# Reading an antibody interface on a basic helix: questions and answers

Target, the group II intron maturase-specific domain-containing protein from Streptomyces (possibly one domain of it): MSKEALKRLSAEVRSWHLHTRADLSFVDLARWVNPRVAGWMQYYGRFRRSGLDPLLTRINAYLVRWIRKKYERLRAKRKAIAKMGEIAKRYPRMFAHWPWTVTLAW

Starting antibody, heavy variable domain (VH) then light variable domain (VL): VH: EVQLEESGGGLVTPGGSLRLSCAASGYTFSSYDMSWVRQTPEKRLEWVAFINDDGGSTSYPDTVKGRFTISRDDAKNTLYLQMSSLQSEDTAMYYCTREYDDAMDYWGRGTTLTVSS VL: QAVVTQESALTTSPGETVTLTCRSSTGAVTDDNLPNWVQEKPDHLFTGLIGAKNKRLAGVPVRFSGSLIGGKAALTITGAQTEDEAIYFCALDIDGKDVFGGGTKLTVL

Residues are numbered sequentially along each chain, not by an antibody scheme. Every structure and every outcome below is computed; no experiment has confirmed any of them.

The site is a helix and the loop before it, and it is strongly basic. The target offers R68, R73, R75, K77, R78, K79 and K83, with E72 and E86 as acidic exceptions and L74, A76, I81 and A82 as small or greasy patches. The starting antibody answers with acids: heavy D33 and D53 pair with K79, heavy E99 with R78, heavy D102 with R68, and light D93 and D98 with K77, D98 also reaching R78. Heavy W47 and F50 and light L34 add packing. This design is the first reference; each mutant is compared with the reference of its moment, and replaces it only if predicted to be better.

## The light chain beside R68 and K77

Does heavy M104Y/light D93Y help or hurt?

It hurts, by a large predicted margin, and the reference stays. Light D93, in CDR-L3, packs against target K77 and forms a salt bridge with it; heavy M104, in CDR-H3, only grazes R78. In the mutant, neither tyrosine has a reliably placed contact. Losing the acid opposite K77 may contribute, but the two mutations come together, so neither can be blamed alone.

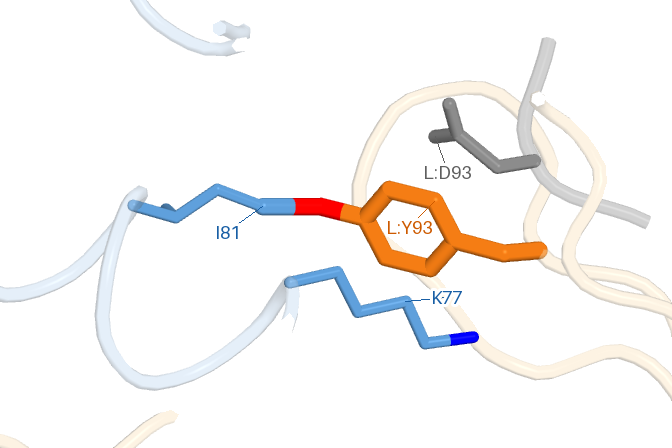
Close-up of light D93Y, with the old side chain in gray, the new one in orange, and target residues K77 and I81 in blue. Each close-up shows one of several predicted models, with close polar atoms joined by dashes; a bond that most other predictions lack is treated as absent in the text.

Could you give a verdict on light L34G: a help, a hindrance, or neither for binding the target?

A hindrance, and a large one in the prediction; the reference is unchanged. L34 sits in CDR-L1 and packs against target R68 and K77. Glycine has no side chain to replace that surface, which probably matters here: the model no longer finds a dependable placement for the antibody.

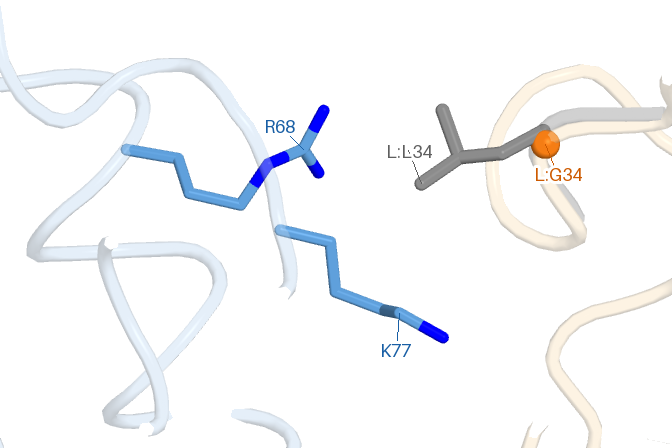
Close-up of light L34G, laid onto the earlier design's pose, with target residues R68 and K77.

## CDR-H1 facing R73, L74 and K79

True or false: heavy D33Y makes the antibody a weaker binder of the target.

False; it is predicted to become a stronger one, and this mutant is the new reference. D33 makes a salt bridge with target K79. Y33 instead packs across R73, L74 and K79, and the whole pose shifts. Heavy S31 now makes a backbone hydrogen bond to R73, and heavy D53 moves its salt bridge from K79 to R73. There are costs: heavy F50 and E99 no longer pack on R78, and heavy D54 lies near the like-charged E86. A plausible reason for the gain is that the broad aromatic ring covers more of the target than the short acid did.

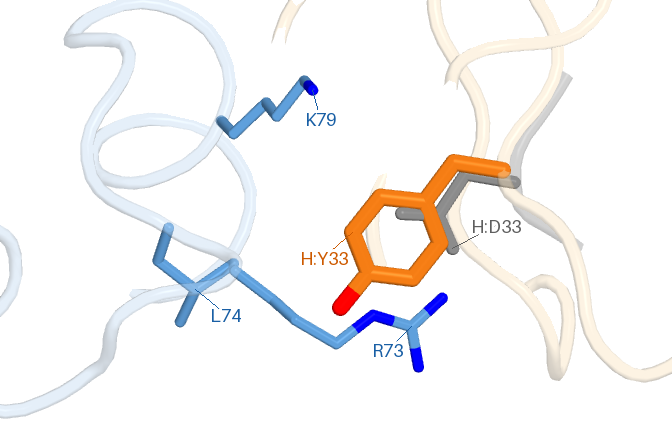
Close-up of heavy D33Y, with the old antibody laid onto the new pose and target residues R73, L74 and K79.

Is the interaction with the target likely to be reinforced by heavy Y33D/F50K?

No, it is likely undermined, and badly. The reference keeps Y33, packed on target R73, L74 and K79, and F50, a CDR-H2 residue packed on K79 and A82. With both replaced, no trustworthy pose emerges. K50 would bring positive charge towards a basic surface, a likely problem, but the pair cannot be separated here.

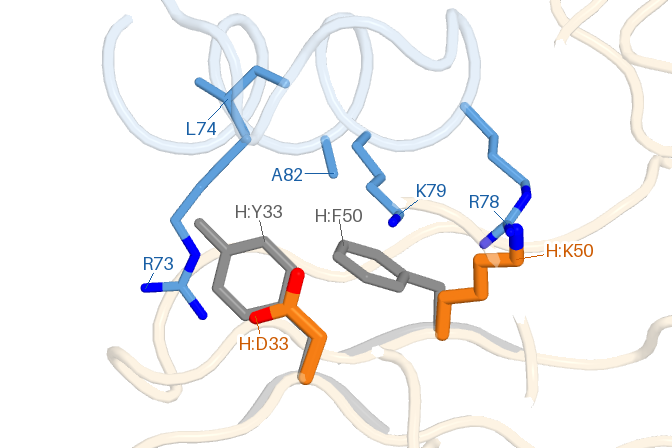
Close-up of heavy Y33D/F50K, laid onto the earlier design's pose, with target residues R73, L74, R78, K79 and A82.

Claim: the heavy Y32F mutant is a better binder than the reference. Agree or disagree?

Disagree; the two are predicted to be about equal, so the reference stands. Y32 neighbors Y33 in CDR-H1 but only brushes target R73, and F32 makes no lasting contact at all. Removing a hydroxyl that does so little probably costs little.

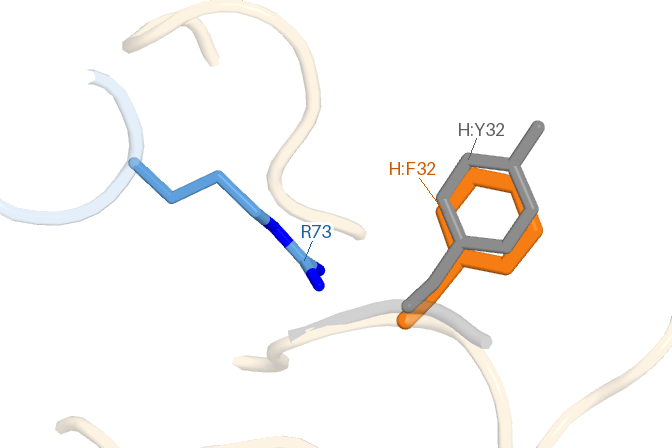
Close-up of heavy Y32F, with target residue R73.

Does heavy Y33N help or hurt?

It hurts, with a large predicted loss, and Y33 remains in the reference. The tyrosine's packing on target R73, L74 and K79 has no reliable counterpart in the mutant. Asparagine is polar but small and not aromatic, so it probably cannot supply the same surface.

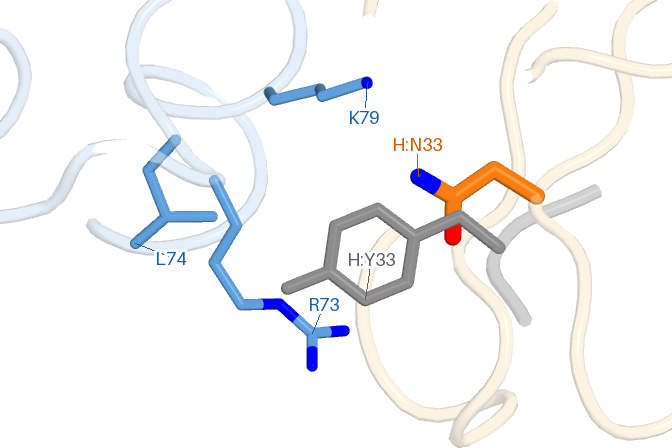
Close-up of heavy Y33N, with target residues R73, L74 and K79.

## CDR-H2 and CDR-L3 along the helix

Could you give a verdict on heavy S59A/light G96T: a help, a hindrance, or neither?

A help, according to the prediction, and both mutations enter the reference. Heavy S59, in CDR-H2, packs on target A82 and its side chain hydrogen-bonds to the backbone of R78; A59 keeps only faint contact with both residues. Light G96, in CDR-L3, has only slight contacts, whereas T96 packs on I81. Heavy F50 also gives up its packing on A82. The new threonine contact may outweigh these losses, but the mutations are not tested apart.

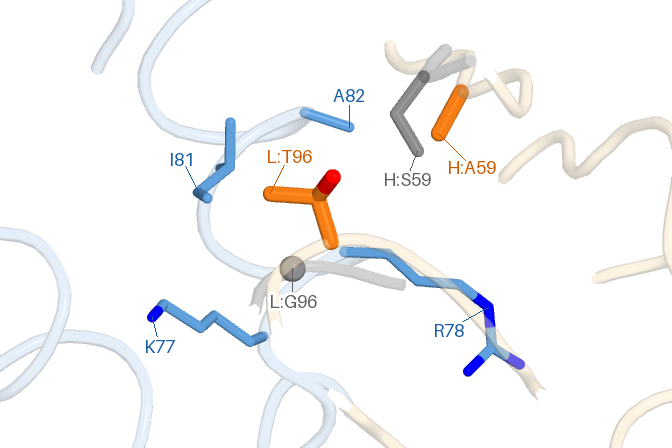
Close-up of light G96T and heavy S59A, with target residues K77, R78, I81 and A82.

True or false: heavy F50D makes the antibody a weaker binder of the target.

True; it is predicted to become weaker, and the reference keeps F50. The phenylalanine packs on target K79. D50 turns to R78, packing there and forming a salt bridge, while heavy D101 gains a salt bridge with R75. Even so, the mutant loses ground, perhaps because added charge does not make up for the lost aromatic surface.

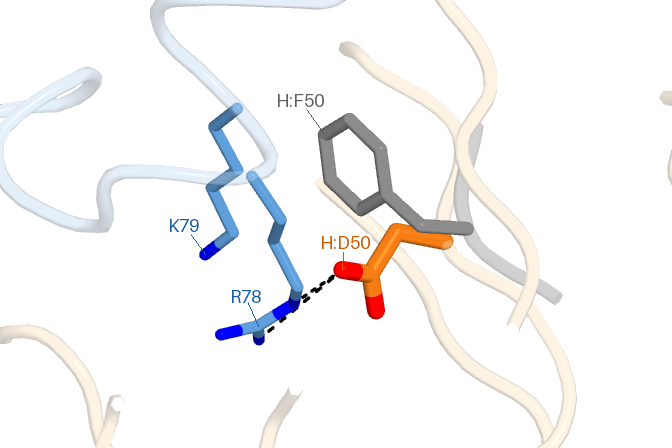
Close-up of heavy F50D, with target residues R78 and K79.

Is the interaction with the target likely to be reinforced by heavy S57Y?

No, it is likely undermined, by a wide margin, so the serine stays in the reference. S57, in CDR-H2, packs on target A82 and hydrogen-bonds to E86. The model finds no dependable pose with Y57. The likeliest reason is size: tyrosine is far bulkier than serine.

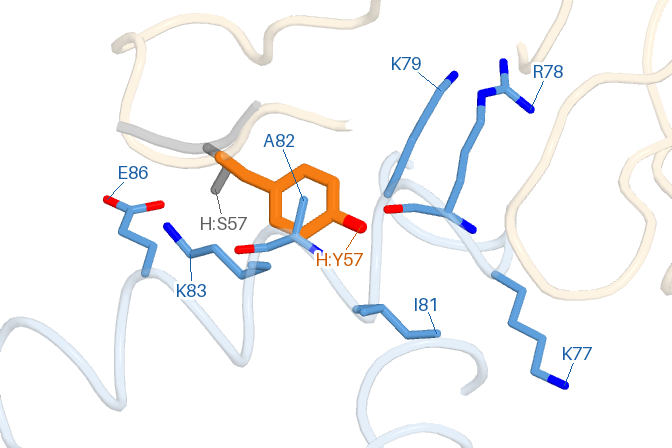
Close-up of heavy S57Y, laid onto the earlier design's pose, with target residues K77, R78, K79, I81, A82, K83 and E86.

## From CDR-H1 and CDR-L1 to the helix

Claim: the heavy Y32R/light D32V mutant is a better binder than the reference. Agree or disagree?

Disagree; it is predicted to bind far worse, and the reference is kept. Heavy Y32 barely meets target R73, and R32 has no steady contact. Light D32, in CDR-L1, makes a backbone hydrogen bond to R68, which V32 retains. The listed contacts therefore do not account for so large a loss. Adding a positive charge and removing a negative one both seem unfavorable against a basic site, though the shares are unknown.

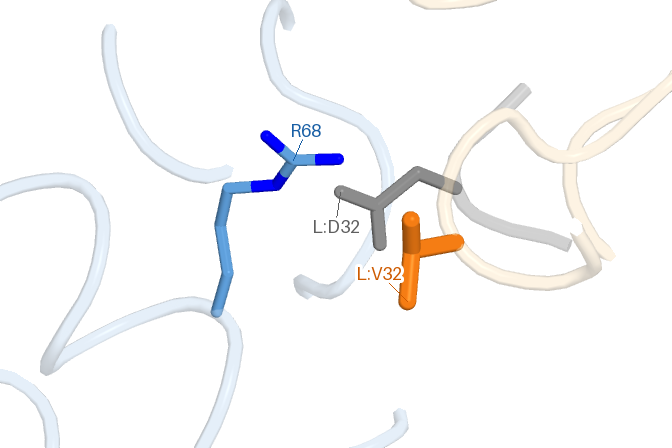
Close-up of light D32V, with target residue R68.

Does heavy S57K help or hurt?

It hurts, again with a large predicted loss, and S57 stays in the reference. The serine's packing on target A82 and hydrogen bond to E86 have no reliable replacement. Opposite charge might seem to suit E86, yet lysine is also much larger than serine, and that bulk is a likely obstacle.

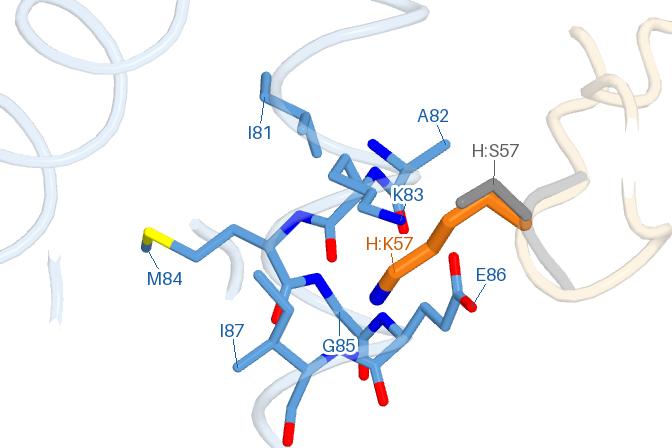
Close-up of heavy S57K, laid onto the earlier design's pose, with target residues I81, A82, K83, M84, G85, E86 and I87.

Could you give a verdict on light D98E: a help, a hindrance, or neither?

A help, in the prediction, and E98 joins the reference. Both the old and new side chains, in CDR-L3, pack on target R78 and form a salt bridge with it. The contacts are the same in kind, so they do not explain the gain. Glutamate keeps the negative charge on a slightly longer side chain, which may suit R78 better.

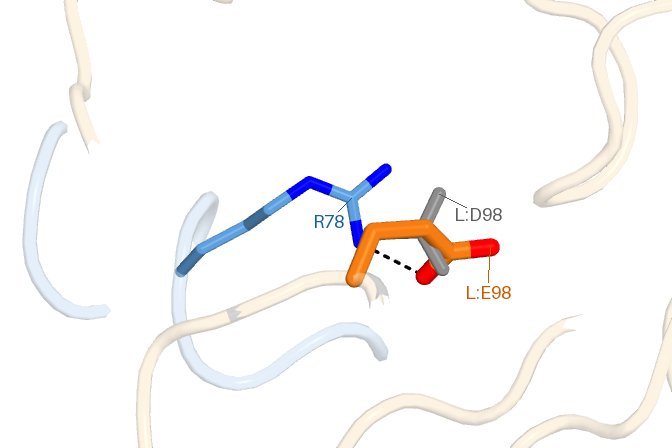
Close-up of light D98E, with target residue R78.

## Acids at the helix and the H3 loop

True or false: heavy S57E makes the antibody a weaker binder of the target.

True; it is predicted to become weaker, and the reference is unchanged. S57 packs on target A82 and hydrogen-bonds to E86. E57 packs on A82, K83 and E86 and gains a salt bridge with K83, but it also sets one negative charge close to another at E86. That repulsion may offset the new pairing.

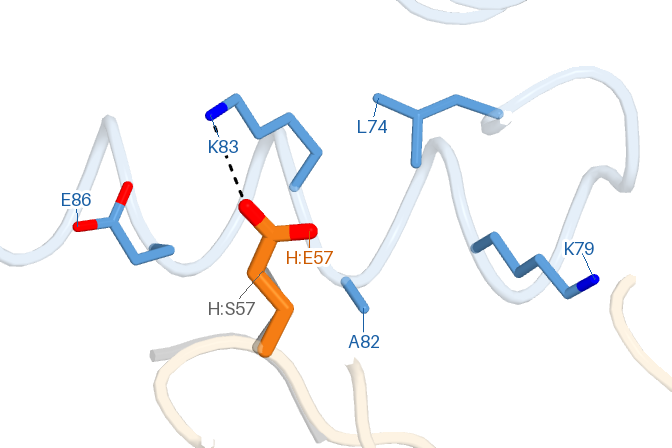
Close-up of heavy S57E, with target residues L74, K79, A82, K83 and E86.

Is the interaction with the target likely to be reinforced by heavy E99W?

No, it is likely undermined, and severely, so E99 remains. This CDR-H3 residue forms salt bridges with target R78 and K79. Tryptophan brings a large ring but no negative charge for those two bases, a probable reason that the predicted pose is no longer reliable.

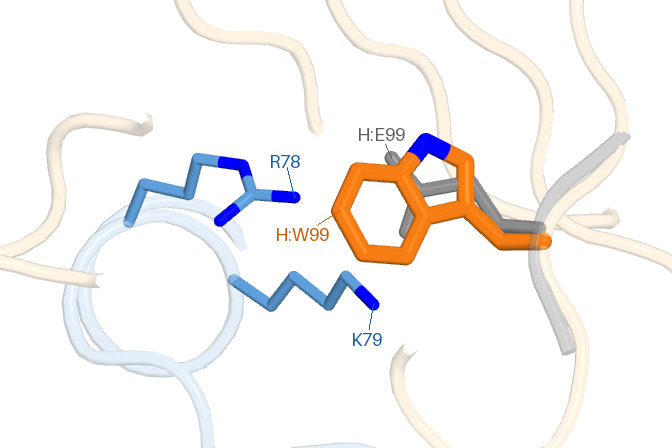
Close-up of heavy E99W, laid onto the earlier design's pose, with target residues R78 and K79.

## Heavy-chain contacts around R73 and K79

Claim: the heavy Y32D mutant is a better binder than the reference. Agree or disagree?

Disagree; it is predicted to be about equal, and the reference stays. Both Y32 and D32 only skim target R73, and light T96 picks up packing on K77. A side chain with so little contact probably has little influence, even when its charge changes.

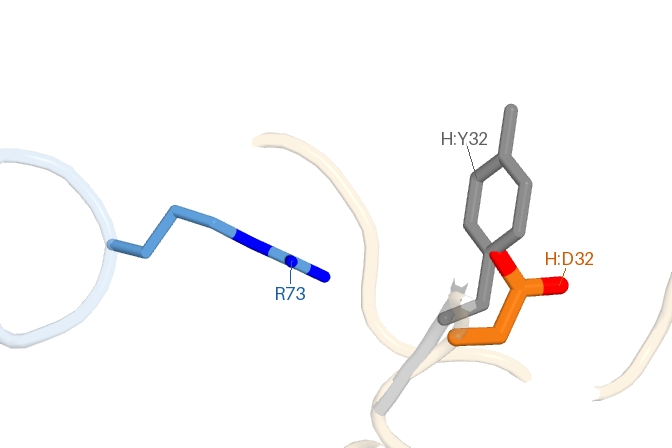
Close-up of heavy Y32D, with target residue R73.

Does heavy F50Q help or hurt?

It hurts, with a large predicted loss, leaving F50 in the reference. The phenylalanine packs on target K79; Q50 has no dependable contact. Glutamine is polar and lacks an aromatic ring, so it probably makes a poor substitute for that packing.

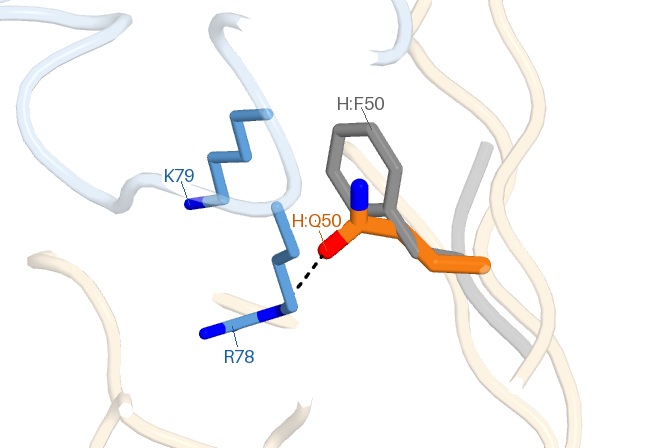
Close-up of heavy F50Q, with target residues R78 and K79.

Could you give a verdict on heavy S31G: a help, a hindrance, or neither?

Neither, really: predicted binding barely moves, and the reference is retained. S31, in CDR-H1, hydrogen-bonds to target R73 through its backbone, and G31 does the same. The serine side chain is not part of that bond, which likely explains why it can go.

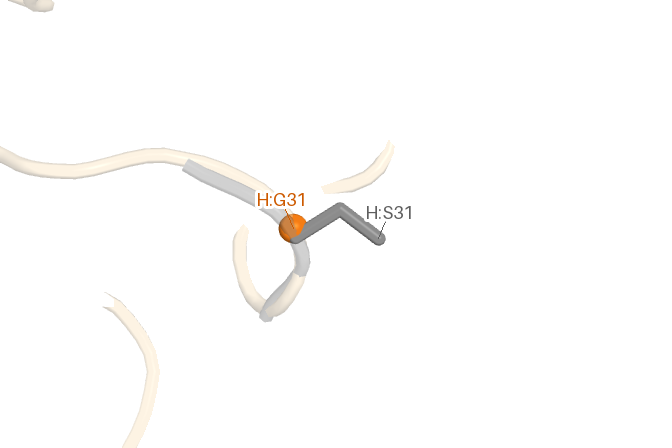
Close-up of heavy S31G, where no target residue is close enough to be drawn.

True or false: heavy Y33D makes the antibody a weaker binder of the target.

True; it is predicted to become much weaker, and Y33 stays. The tyrosine packs on target R73 and K79. D33 forms a salt bridge with R73, and heavy D101 and D102 gain salt bridges with R75, but the S31 backbone hydrogen bond to R73 disappears. More charge pairing does not rescue the mutant, perhaps because the aromatic packing is gone.

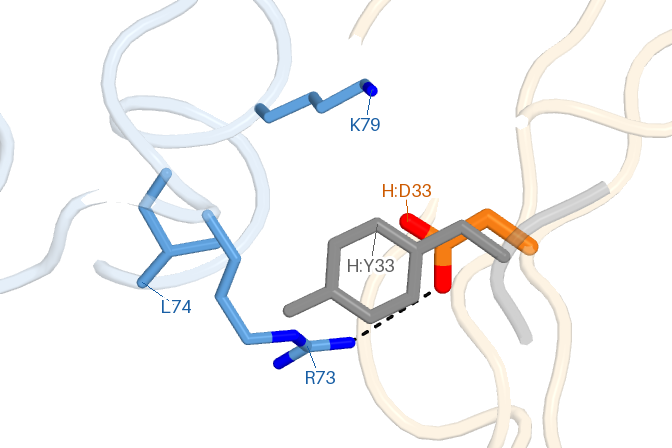
Close-up of heavy Y33D, with target residues R73, L74 and K79.

## The whole interface

The overall best is therefore the reference carrying heavy D33Y/S59A and light G96T/D98E, predicted to be far better than the starting antibody.

Best design, heavy then light variable domain: VH: EVQLEESGGGLVTPGGSLRLSCAASGYTFSSYYMSWVRQTPEKRLEWVAFINDDGGSTAYPDTVKGRFTISRDDAKNTLYLQMSSLQSEDTAMYYCTREYDDAMDYWGRGTTLTVSS VL: QAVVTQESALTTSPGETVTLTCRSSTGAVTDDNLPNWVQEKPDHLFTGLIGAKNKRLAGVPVRFSGSLIGGKAALTITGAQTEDEAIYFCALDIDTKEVFGGGTKLTVL

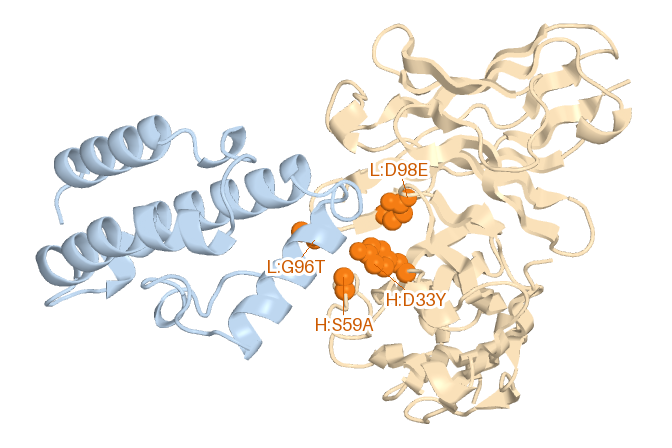
The whole final complex, with the target in pale blue, the antibody in pale orange, and the side chains that differ from the start as orange spheres.

What does this target want from a binder? The predictions favor aromatic packing framed by well-placed acids.

Heavy 33 favors tyrosine, lying over target R73 and K79; asparagine and aspartate both fall far behind once the antibody has settled into that pose, although the starting pose does accommodate D33. Heavy 50 favors phenylalanine against K79: aspartate loses despite a new salt bridge, and glutamine loses more. Light 34 favors a greasy side chain over glycine.

Acids matter where they meet the basic residues. Heavy E99 pairs with R78 and K79, and tryptophan there is strongly disfavored. Light 98 favors glutamate over aspartate opposite R78. Heavy D53 and D102 pair with R73 and K79 in the best design, but neither is tested by mutation. Keeping light D93 near K77 looks prudent, though its only replacement comes with a second mutation.

Heavy 57 favors small, polar serine beside A82 and E86; tyrosine, lysine and glutamate all lose. Light T96 may help through I81, but its gain is shared with heavy S59A.

Heavy 31 and 32 are more forgiving: glycine at 31, and phenylalanine or aspartate at 32, change little. Arginine at 32 appears only in a failing pair, so it remains a caution.

The predictions advise against trading the aromatic residues for charge, crowding heavy 57, or removing the acid at heavy 99. A new salt bridge alone is not a reliable sign of a better design.